The target is a DUF2203 domain-containing protein.

Target sequence: MSIHQDEPLFTGLPMELDALEPGEELPYPLPADAKIVTIDEARASLKEASNVLMVLQAMSDEAHDLTDELEVLLDQLPMHHPHVMEVAEHLGGLVGQWQGNVARLECLGARIVCMTPGRLEWYGVVDRRMALFSWAMGETDIEWYYRMEEGFPSRKPLIEA

Starting minibinder: SEEEEIVKILKEALRLIRELFEKLKEGKFTKEVFEELLEKFEEQFEELKKYEDPELKKLAKQVMLNILKVMAAFYGGKDPKLRKLMREIKQ

Co-folded model of the target and the binder:
């Protein structure tokens, strides 16, 4: 899963504008519909967000398999064959369920970085600047962040409050 | 035959679906990938429009629409080209 947005939409937070040194640039813009959360909100959402991610991983694998199956069936059967239609309907049903689970993550403020391995991020603020809170499957809690122009390999530890 | 040509269009759409899910799984579904896939779906729909039998086109349109819904959920849900294409396919 890619959650990267390359296109700037607008300047989001007033984010350390008062703290900018001469020659420093403004923070990266956020998407128009970005949901900013506190670290406490992100941590509170983690159990549900990680469960939804696991469901999405399984559904994504099943959708991929159904796509492969449909292609094989189209080599063997006409398009109107009941079995071809059944597989296509199953795939459409998974797409609808998958959309609902993605919408649930968005309500929690969680964004999928990738599914394999499973990684989530949340828009937040650290040291009065925009940041992404970072979590990967296998970690007990959200303990890392990176700046908007960085990524998972550049994760820094959050300061305990 | 017409059905054979529409099956080719459908298979290309399915190939684009596989590409989409591979990119999603790897965290590589960028704006550039979104735009490339959207353009390829537009091309496949333009080819599909050359055929007039609505019953033969129904499955291909359904598959294309479902994939555009996945793309919209992850990236570019308000993109005007994506929205326009989805409206055209539904008609």
């Amino acid at each position: 899963m890619s959650i990267h947005q390359d296109e700037p939409l607008f300047t989001g937070l007033p984010m350390e504008l008062d703290a900018l040194e001469p020659g420093e640039e403004l923070p990266y813009p956020l998407p128009a519909d970005a949901k900013i959360v506190t670290i406490d909100e992100a941590r509170a959402s983690l159990k549900e967000a990680s469960n939804v991610l696991m469901v999405l991983q399984a559904m994504s694998d099943e959708a991929h398999d159904l796509t492969d199956e449909l292609e094989v069936l189209l080599d063997q059967l006409p398009m109107h064959h009941p079995h071809v239609m059944e597989v296509a309907e199953h795939l459409g049903g998974l797409v609808g369920q998958w959309q609902g689970n993605v919408a649930r993550l968005e309500c929690l403020g969680a964004r999928i970085v990738c599914m394999t391995p499973g990684r989530l991020e949340w828009y937040g603020v650290v040291d009065r600047r925009m940041a992404l809170f970072s979590w990967a499957m296998g970690e007990t809690d959200i303990e890392w962040y990176y700046r908007m122009e960085e990524g998972f390999p550049s994760r820094k530890p959050l300061i305990e409050a | 035959s017409e059905e054979e040509e529409i099956v080719k269009i459908l298979k290309e759409a399915l190939r684009l679906i596989r590409e989409l899910f591979e990119k999603l799984k790897e965290g590589k579904f960028t704006k550039e990938v979104f735009e490339e896939l959207l353009e390829k779906f537009e091309e496949q729909f333009e080819e599909l429009k050359k055929y007039e039998d609505p019953e033969l086109k129904k499955l291909a349109k359904q598959v294309m629409l479902n994939i555009l819904k996945v793309m919209a959920a992850f990236y570019g849900g308000k993109d005007p080209k994506l929205r326009k294409l989805m409206r055209e396919i539904k008609q």

All structures and binding effects here are computed, and experiments might show something different.

The first step gives the binder histidine in place of Ile17, tyrosine in place of Phe29 and lysine in place of Ala73. Ile17 grazes target Thr67, Phe29 lies in a loop without lasting target contact, and Ala73 rests on target Val102. The variant ranks about level with the start, which remains the current lead. His17 hydrogen-bonds to target Thr67 and meets Leu91, while Lys73 adds a salt bridge to target Glu106. These polar pairs may only repay the cost of displacing water.

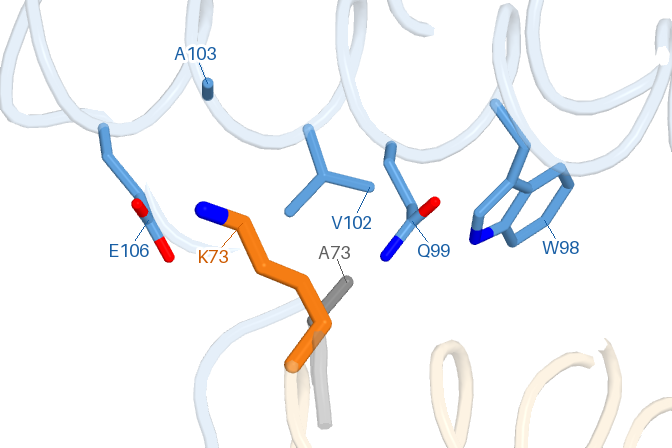
Lysine in place of Ala73 near target Val102 and Glu106, with the old side chain gray, the new one orange and target residues blue. Here and below, any dashes link polar atoms that lie close in one sampled model; some don't hold up in repeat predictions, and the text doesn't count them.

The second step shortens two side chains in the binder's first helix, with valine in place of both Ile6 and Leu10, which lie against target Met79 and Leu74 respectively. The modelled interface improves, and this design becomes the current lead. Each valine keeps its predecessor's partner, while binder Leu59 trades target Met85 for Leu74. Smaller side chains may let the helices settle more comfortably, though neither edit can be credited alone.

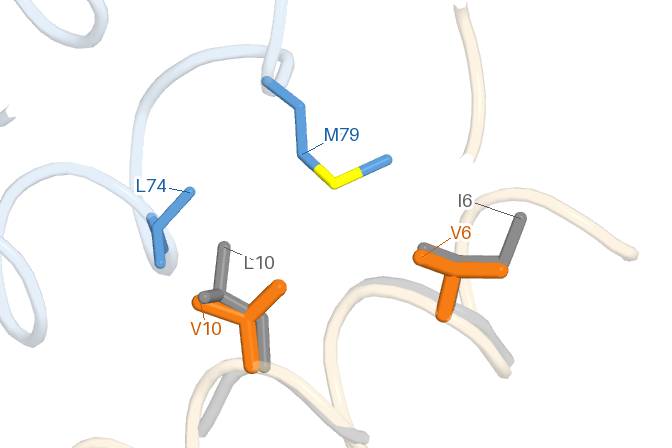
Valine in place of Ile6 and Leu10, beside target Leu74 and Met79.

Next come methionine in place of Phe21, lysine in place of Glu55 and leucine in place of Phe74. Phe21 contacts target Ser60, Ala63 and Trp98, Phe74 contacts target Trp98, Val102 and Ile112, and Glu55 has no regular partner. The combination ranks lower and is dropped. The binder shifts, leaving Met21 on target Ala63 and His64, and Leu74 on target Trp98 alone. Removing both rings probably thins the packing around that tryptophan.

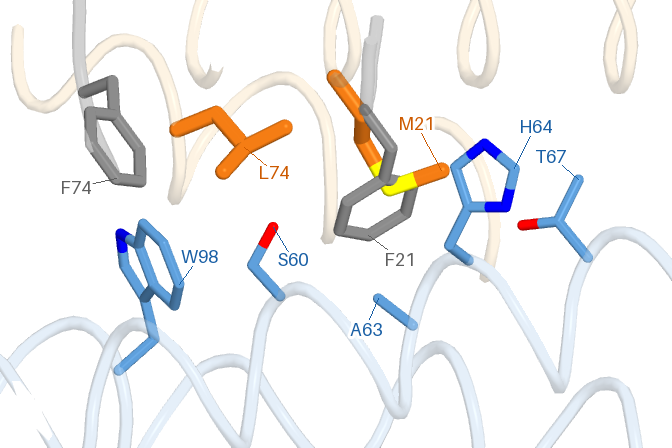
Methionine in place of Phe21 and leucine in place of Phe74 near target Ala63, His64 and Trp98, with the old binder overlaid on the new pose.

The fourth step puts histidine in place of Phe74, the third-helix ring lying against target Trp98, Val102 and Ile112. The edit is predicted to improve binding and is carried forward. His74 touches fewer residues, but it both packs against target Trp98 and hydrogen-bonds to it. A compact ring with a polar edge seems to suit this site better than a purely hydrophobic one.

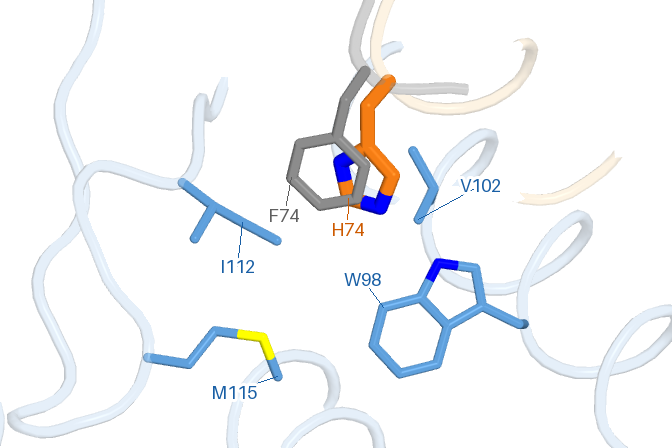
Histidine in place of Phe74, with target Trp98, Val102 and Ile112.

Serine in place of Val6 is then paired with tyrosine in place of Phe21. The valine touches target Met79, and the phenylalanine target Ser60, Ala63 and Trp98. The ranking hardly moves, so the current lead stays. Ser6 still reaches target Met79, whereas Tyr21 moves to target His64 and binder His74 loses its packing against target Trp98. The contacts do not explain why these losses are tolerated.

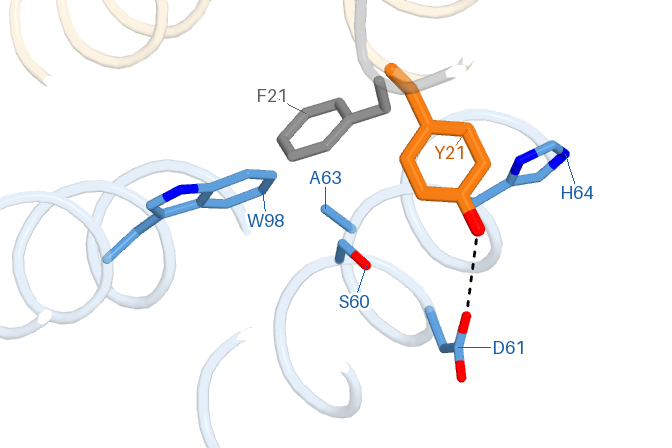
Tyrosine in place of Phe21, near target Ser60, Ala63, His64 and Trp98.

The sixth step introduces proline in place of Arg18, asparagine in place of Gly76 and leucine in place of Lys78. Arg18 forms salt bridges from the first helix to target Asp68 and Glu71; the other two are loop residues with no sustained target contact. The set is strongly disfavored by the calculation and is discarded. Pro18 only brushes target His64 and Thr67, although binder Arg15 picks up target Glu71. Proline is the likeliest cause, since it removes the charge and lacks the backbone hydrogen that a helix uses for bonding.

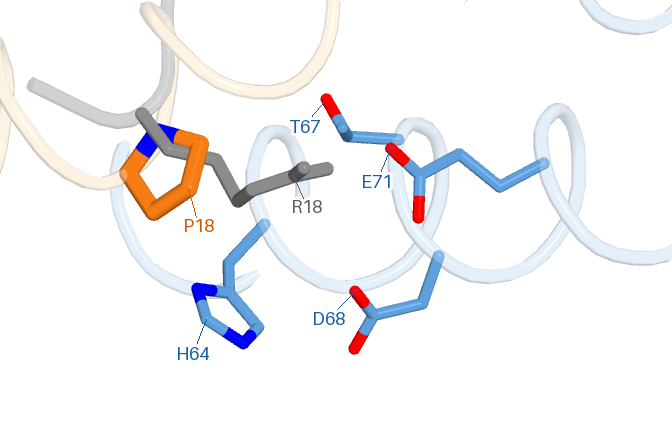
Proline in place of Arg18, opposite target His64, Thr67, Asp68 and Glu71.

The seventh step tests serine in place of Val70 and threonine in place of Tyr75. Val70 sits in the third helix against target Val95 and Trp98, while the loop residue Tyr75 has no stable target partner. The modelled interface deteriorates sharply, and neither edit is kept. In a shifted pose, Ser70 meets target Leu91, and binder Glu3 and Val6 lose their packing on target Met79. A small hydroxyl is plausibly a poor match for this nonpolar patch, though the loop edit may contribute.

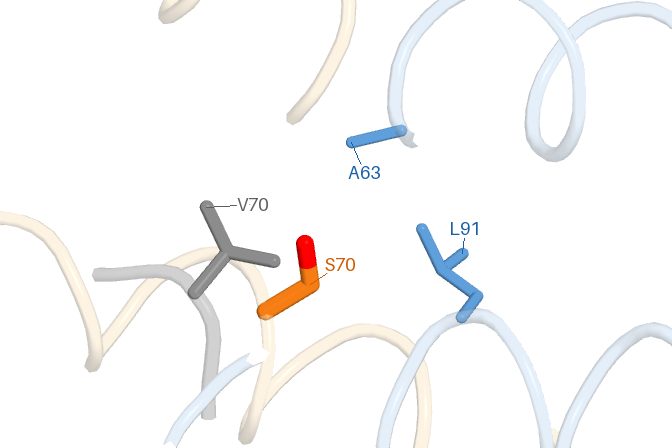
Serine in place of Val70 near target Ala63 and Leu91, with the old binder overlaid on the new pose.

Tryptophan in place of Lys78 follows, at a binder loop position that does not consistently reach the target. The calculation shows no clear preference, and the current lead is retained. Trp78 finds no lasting partner either, although binder His74 gains contact with target Val102. A large hydrophobic ring presumably offers little without a surface to lie against.

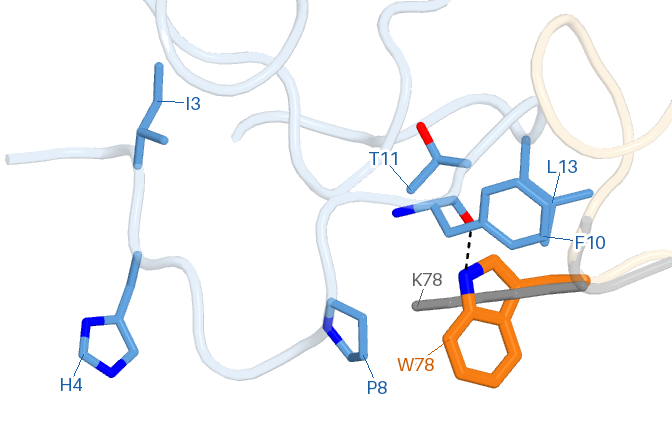
Tryptophan in place of Lys78, with target Ile3, His4, Pro8 and Phe10.

The ninth step combines glutamine in place of Lys11 with tryptophan in place of His74. Lys11 lies along target Glu71 and forms a salt bridge with Asp75, and His74 packs and hydrogen-bonds with target Trp98. This pair ranks far lower and is set aside. Gln11 scarcely reaches target Asp75, and Trp74 spreads over target Trp98, Ile112 and Met115 without the hydrogen bond. Broader packing apparently cannot replace the two polar interactions, though the cost of each edit is unresolved.

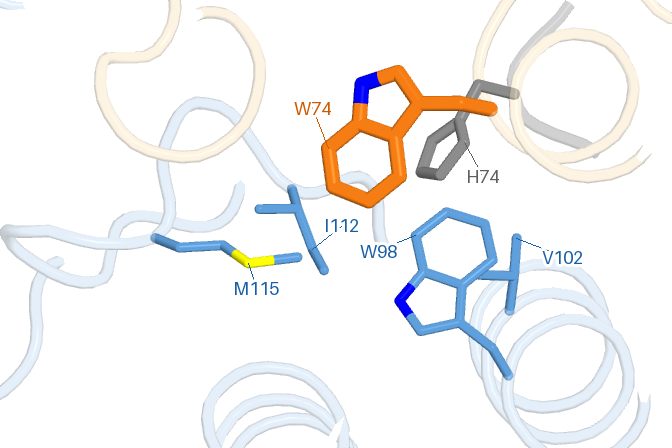
Tryptophan in place of His74, among target Trp98, Ile112 and Met115.

In the tenth step, the binder has leucine in place of Val7, a first-helix neighbor of target Met79. Predicted binding is essentially unchanged, and valine stays. Leu7 reaches target Leu74 as well as Met79, but binder Glu3 lets go of target Pro78 and Met79. The position seems to have room for a longer chain without rewarding it.

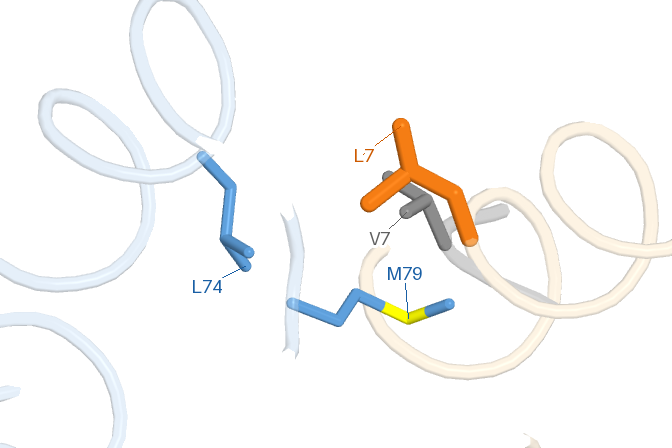
Leucine in place of Val7, beside target Leu74 and Met79.

The next variant carries tyrosine in place of Leu14, arginine in place of Lys25 and alanine in place of Lys31. Leu14 fits against target Thr67, Leu70 and Glu71. Lys25 pairs with target Asp61 and bonds backbone to backbone with Met115 and Thr116, while Lys31, in the binder's second helix, has no persistent target contact. The edits are computed to be unfavorable and are not adopted. Arg25 keeps the lysine's interactions and hydrogen-bonds to target Ser60, whereas Tyr14 now lies against target Leu70, Leu74 and Leu91. The bulky ring is therefore the more likely difficulty.

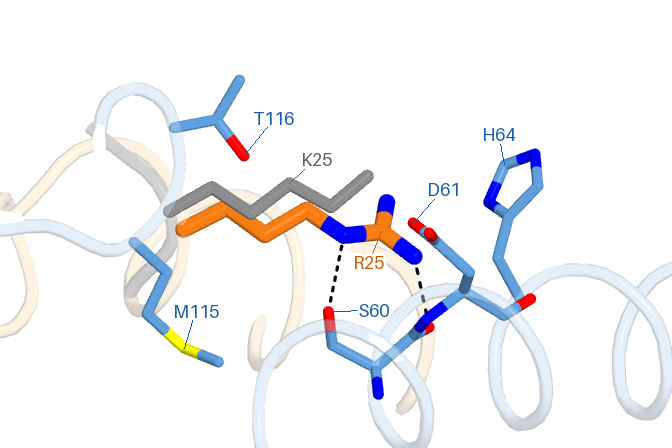
Arginine in place of Lys25, with target Ser60, Asp61, Met115 and Thr116.

The twelfth step brings arginine in place of Val6, isoleucine in place of Leu24 and aspartate in place of Asn66. Val6 contacts target Met79, Leu24 skims target Trp98, Cys114 and Met115, and Asn66 rests on target Val95. The result is favored by the calculation and becomes the current lead. Arg6 only grazes target Met79, and the other two keep their partners. Elsewhere, binder Val10 gains target Met79, binder Arg15 forms a salt bridge with target Glu71, and binder Arg18 hydrogen-bonds to target Thr67. The benefit may thus be indirect, and it cannot be assigned to one edit.

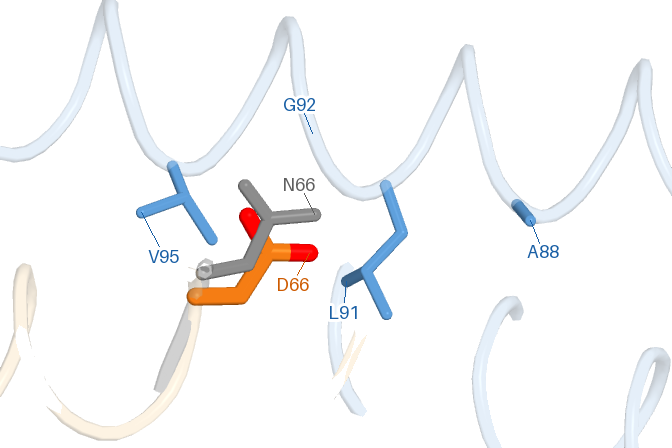
Aspartate in place of Asn66, near target Leu91, Gly92 and Val95.

Valine in place of Leu14 is then tried with leucine in place of Ile17. Leu14 covers target Thr67, Leu70 and Glu71, and Ile17 lightly touches target Thr67 and Val95. The design ranks about the same, leaving the current lead in place. Val14 gives up target Glu71, while Leu17 settles against target Thr67 and Leu91. Packing lost at one turn of the helix may be recovered at the next.

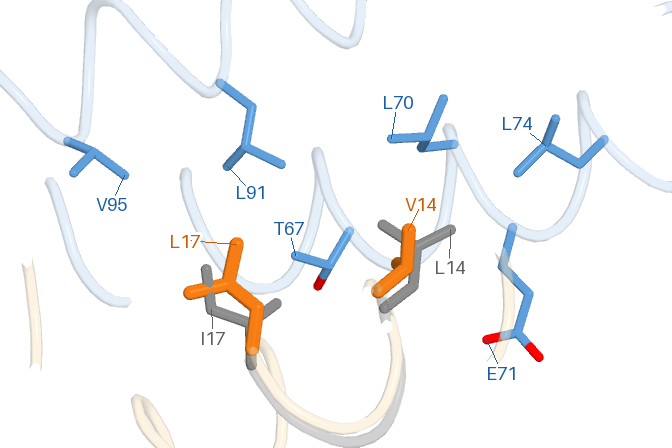
Valine in place of Leu14 and leucine in place of Ile17, with target Thr67, Leu70, Glu71 and Leu91.

The fourteenth step puts phenylalanine in place of Leu14, on the same patch of target Thr67, Leu70 and Glu71. This edit is predicted to impair binding severely, so leucine stays. Phe14 keeps those partners and adds target Leu74, but the binder shifts, separating its Val7 from target Met79 and breaking the salt bridge from its Arg15 to target Glu71. As with tyrosine, the ring appears too large to fit without disturbing nearby contacts.

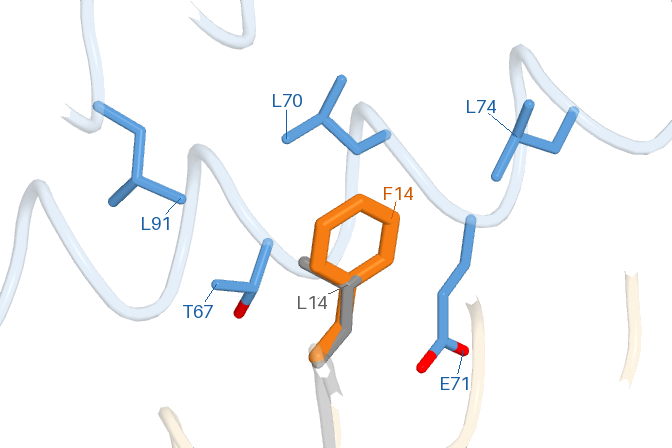
Phenylalanine in place of Leu14, against target Thr67, Leu70, Glu71 and Leu74.

Lysine in place of Arg18 comes next, together with tryptophan in place of Ile24 and isoleucine in place of Gly27. Arg18 hydrogen-bonds to target Thr67 and bridges Asp68 and Glu71. Ile24 makes glancing contact with target Trp98, Cys114 and Met115, as the loop residue Gly27 does with target Val113 and Cys114. The variant ranks far below the current lead and is dropped. It cannot be placed reliably on the target, so its contacts are unknown. Lysine may fail to reproduce arginine's branched hydrogen bonding, or the two larger residues may crowd the interface.

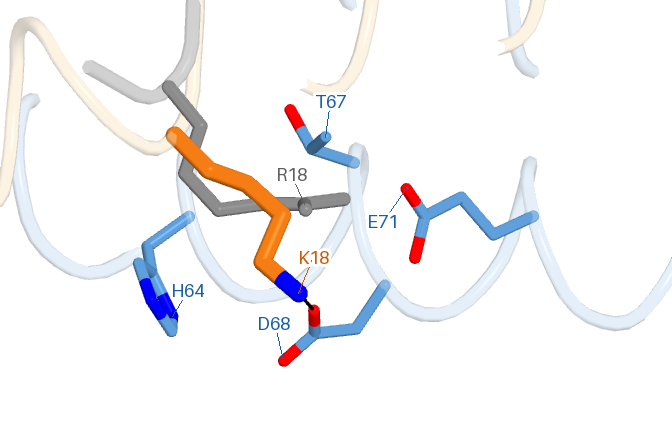
Lysine in place of Arg18, with target Thr67, Asp68 and Glu71.

The sixteenth step alters the binder's third helix, with tyrosine in place of Leu56, arginine in place of Lys58 and alanine in place of Asp66. The old residues touch target Met79, Met85 and Val95 respectively. The modelled interface deteriorates, and the current lead stands. Each replacement keeps its partner, but binder Val10 loses target Met79 and binder His74 loses target Val102. Since binder Leu59 also gains target Val84 and Met85, the contacts give no clear explanation.

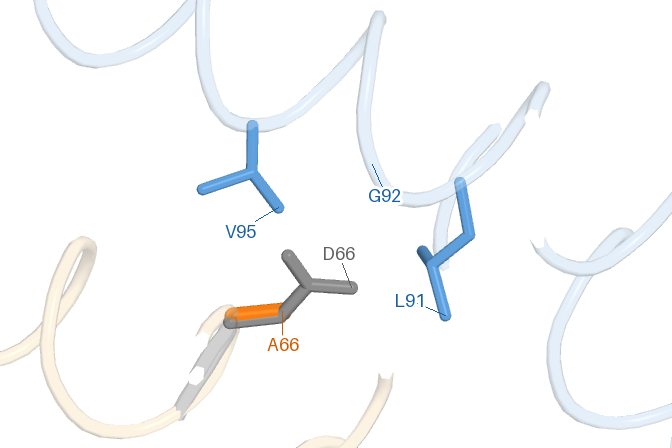
Alanine in place of Asp66, near target Leu91, Gly92 and Val95.

The best design overall comes from the twelfth step and ranks far higher than the start. It differs by Arg6, Val10, Ile24, Asp66 and His74, and its interface is predicted with confidence.

Final sequence: SEEEERVKIVKEALRLIRELFEKIKEGKFTKEVFEELLEKFEEQFEELKKYEDPELKKLAKQVMLDILKVMAAHYGGKDPKLRKLMREIKQ

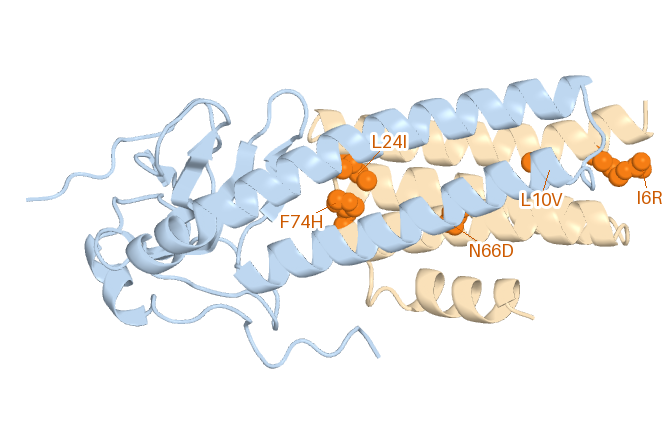
The whole final complex, with the target pale blue, the binder pale orange and side chains that differ from the start as orange spheres.

Against this target, the predictions favor a first helix that combines modest aliphatic side chains with positive charges. Binder Val7 and Val10 cover the patch formed by target Leu74 and Met79, and binder Leu14 fits against target Thr67 and Leu70. Beside them, binder Lys11, Arg15 and Arg18 complement the target's acidic row of Asp68, Glu71 and Asp75. Farther along, binder Phe21 meets target Ala63 and Trp98, and the backbone of binder residue 25 bonds to target Met115 and Thr116.

On the third helix, the predictions favor nonpolar Val70 against target Val95, and a compact, hydrogen-bonding histidine at position 74 against target Trp98. That histidine is the only gain traced to a single edit; Arg6, Ile24 and Asp66 are supported as a group. The clearest thing to avoid is an aromatic ring at binder position 14. Combined edits also argue against replacing Arg18, removing the charge at 11, making 70 polar, or using leucine or tryptophan at 74. Added contacts alone do not reliably improve predicted binding, and every variant that visibly shifts the pose ranks lower.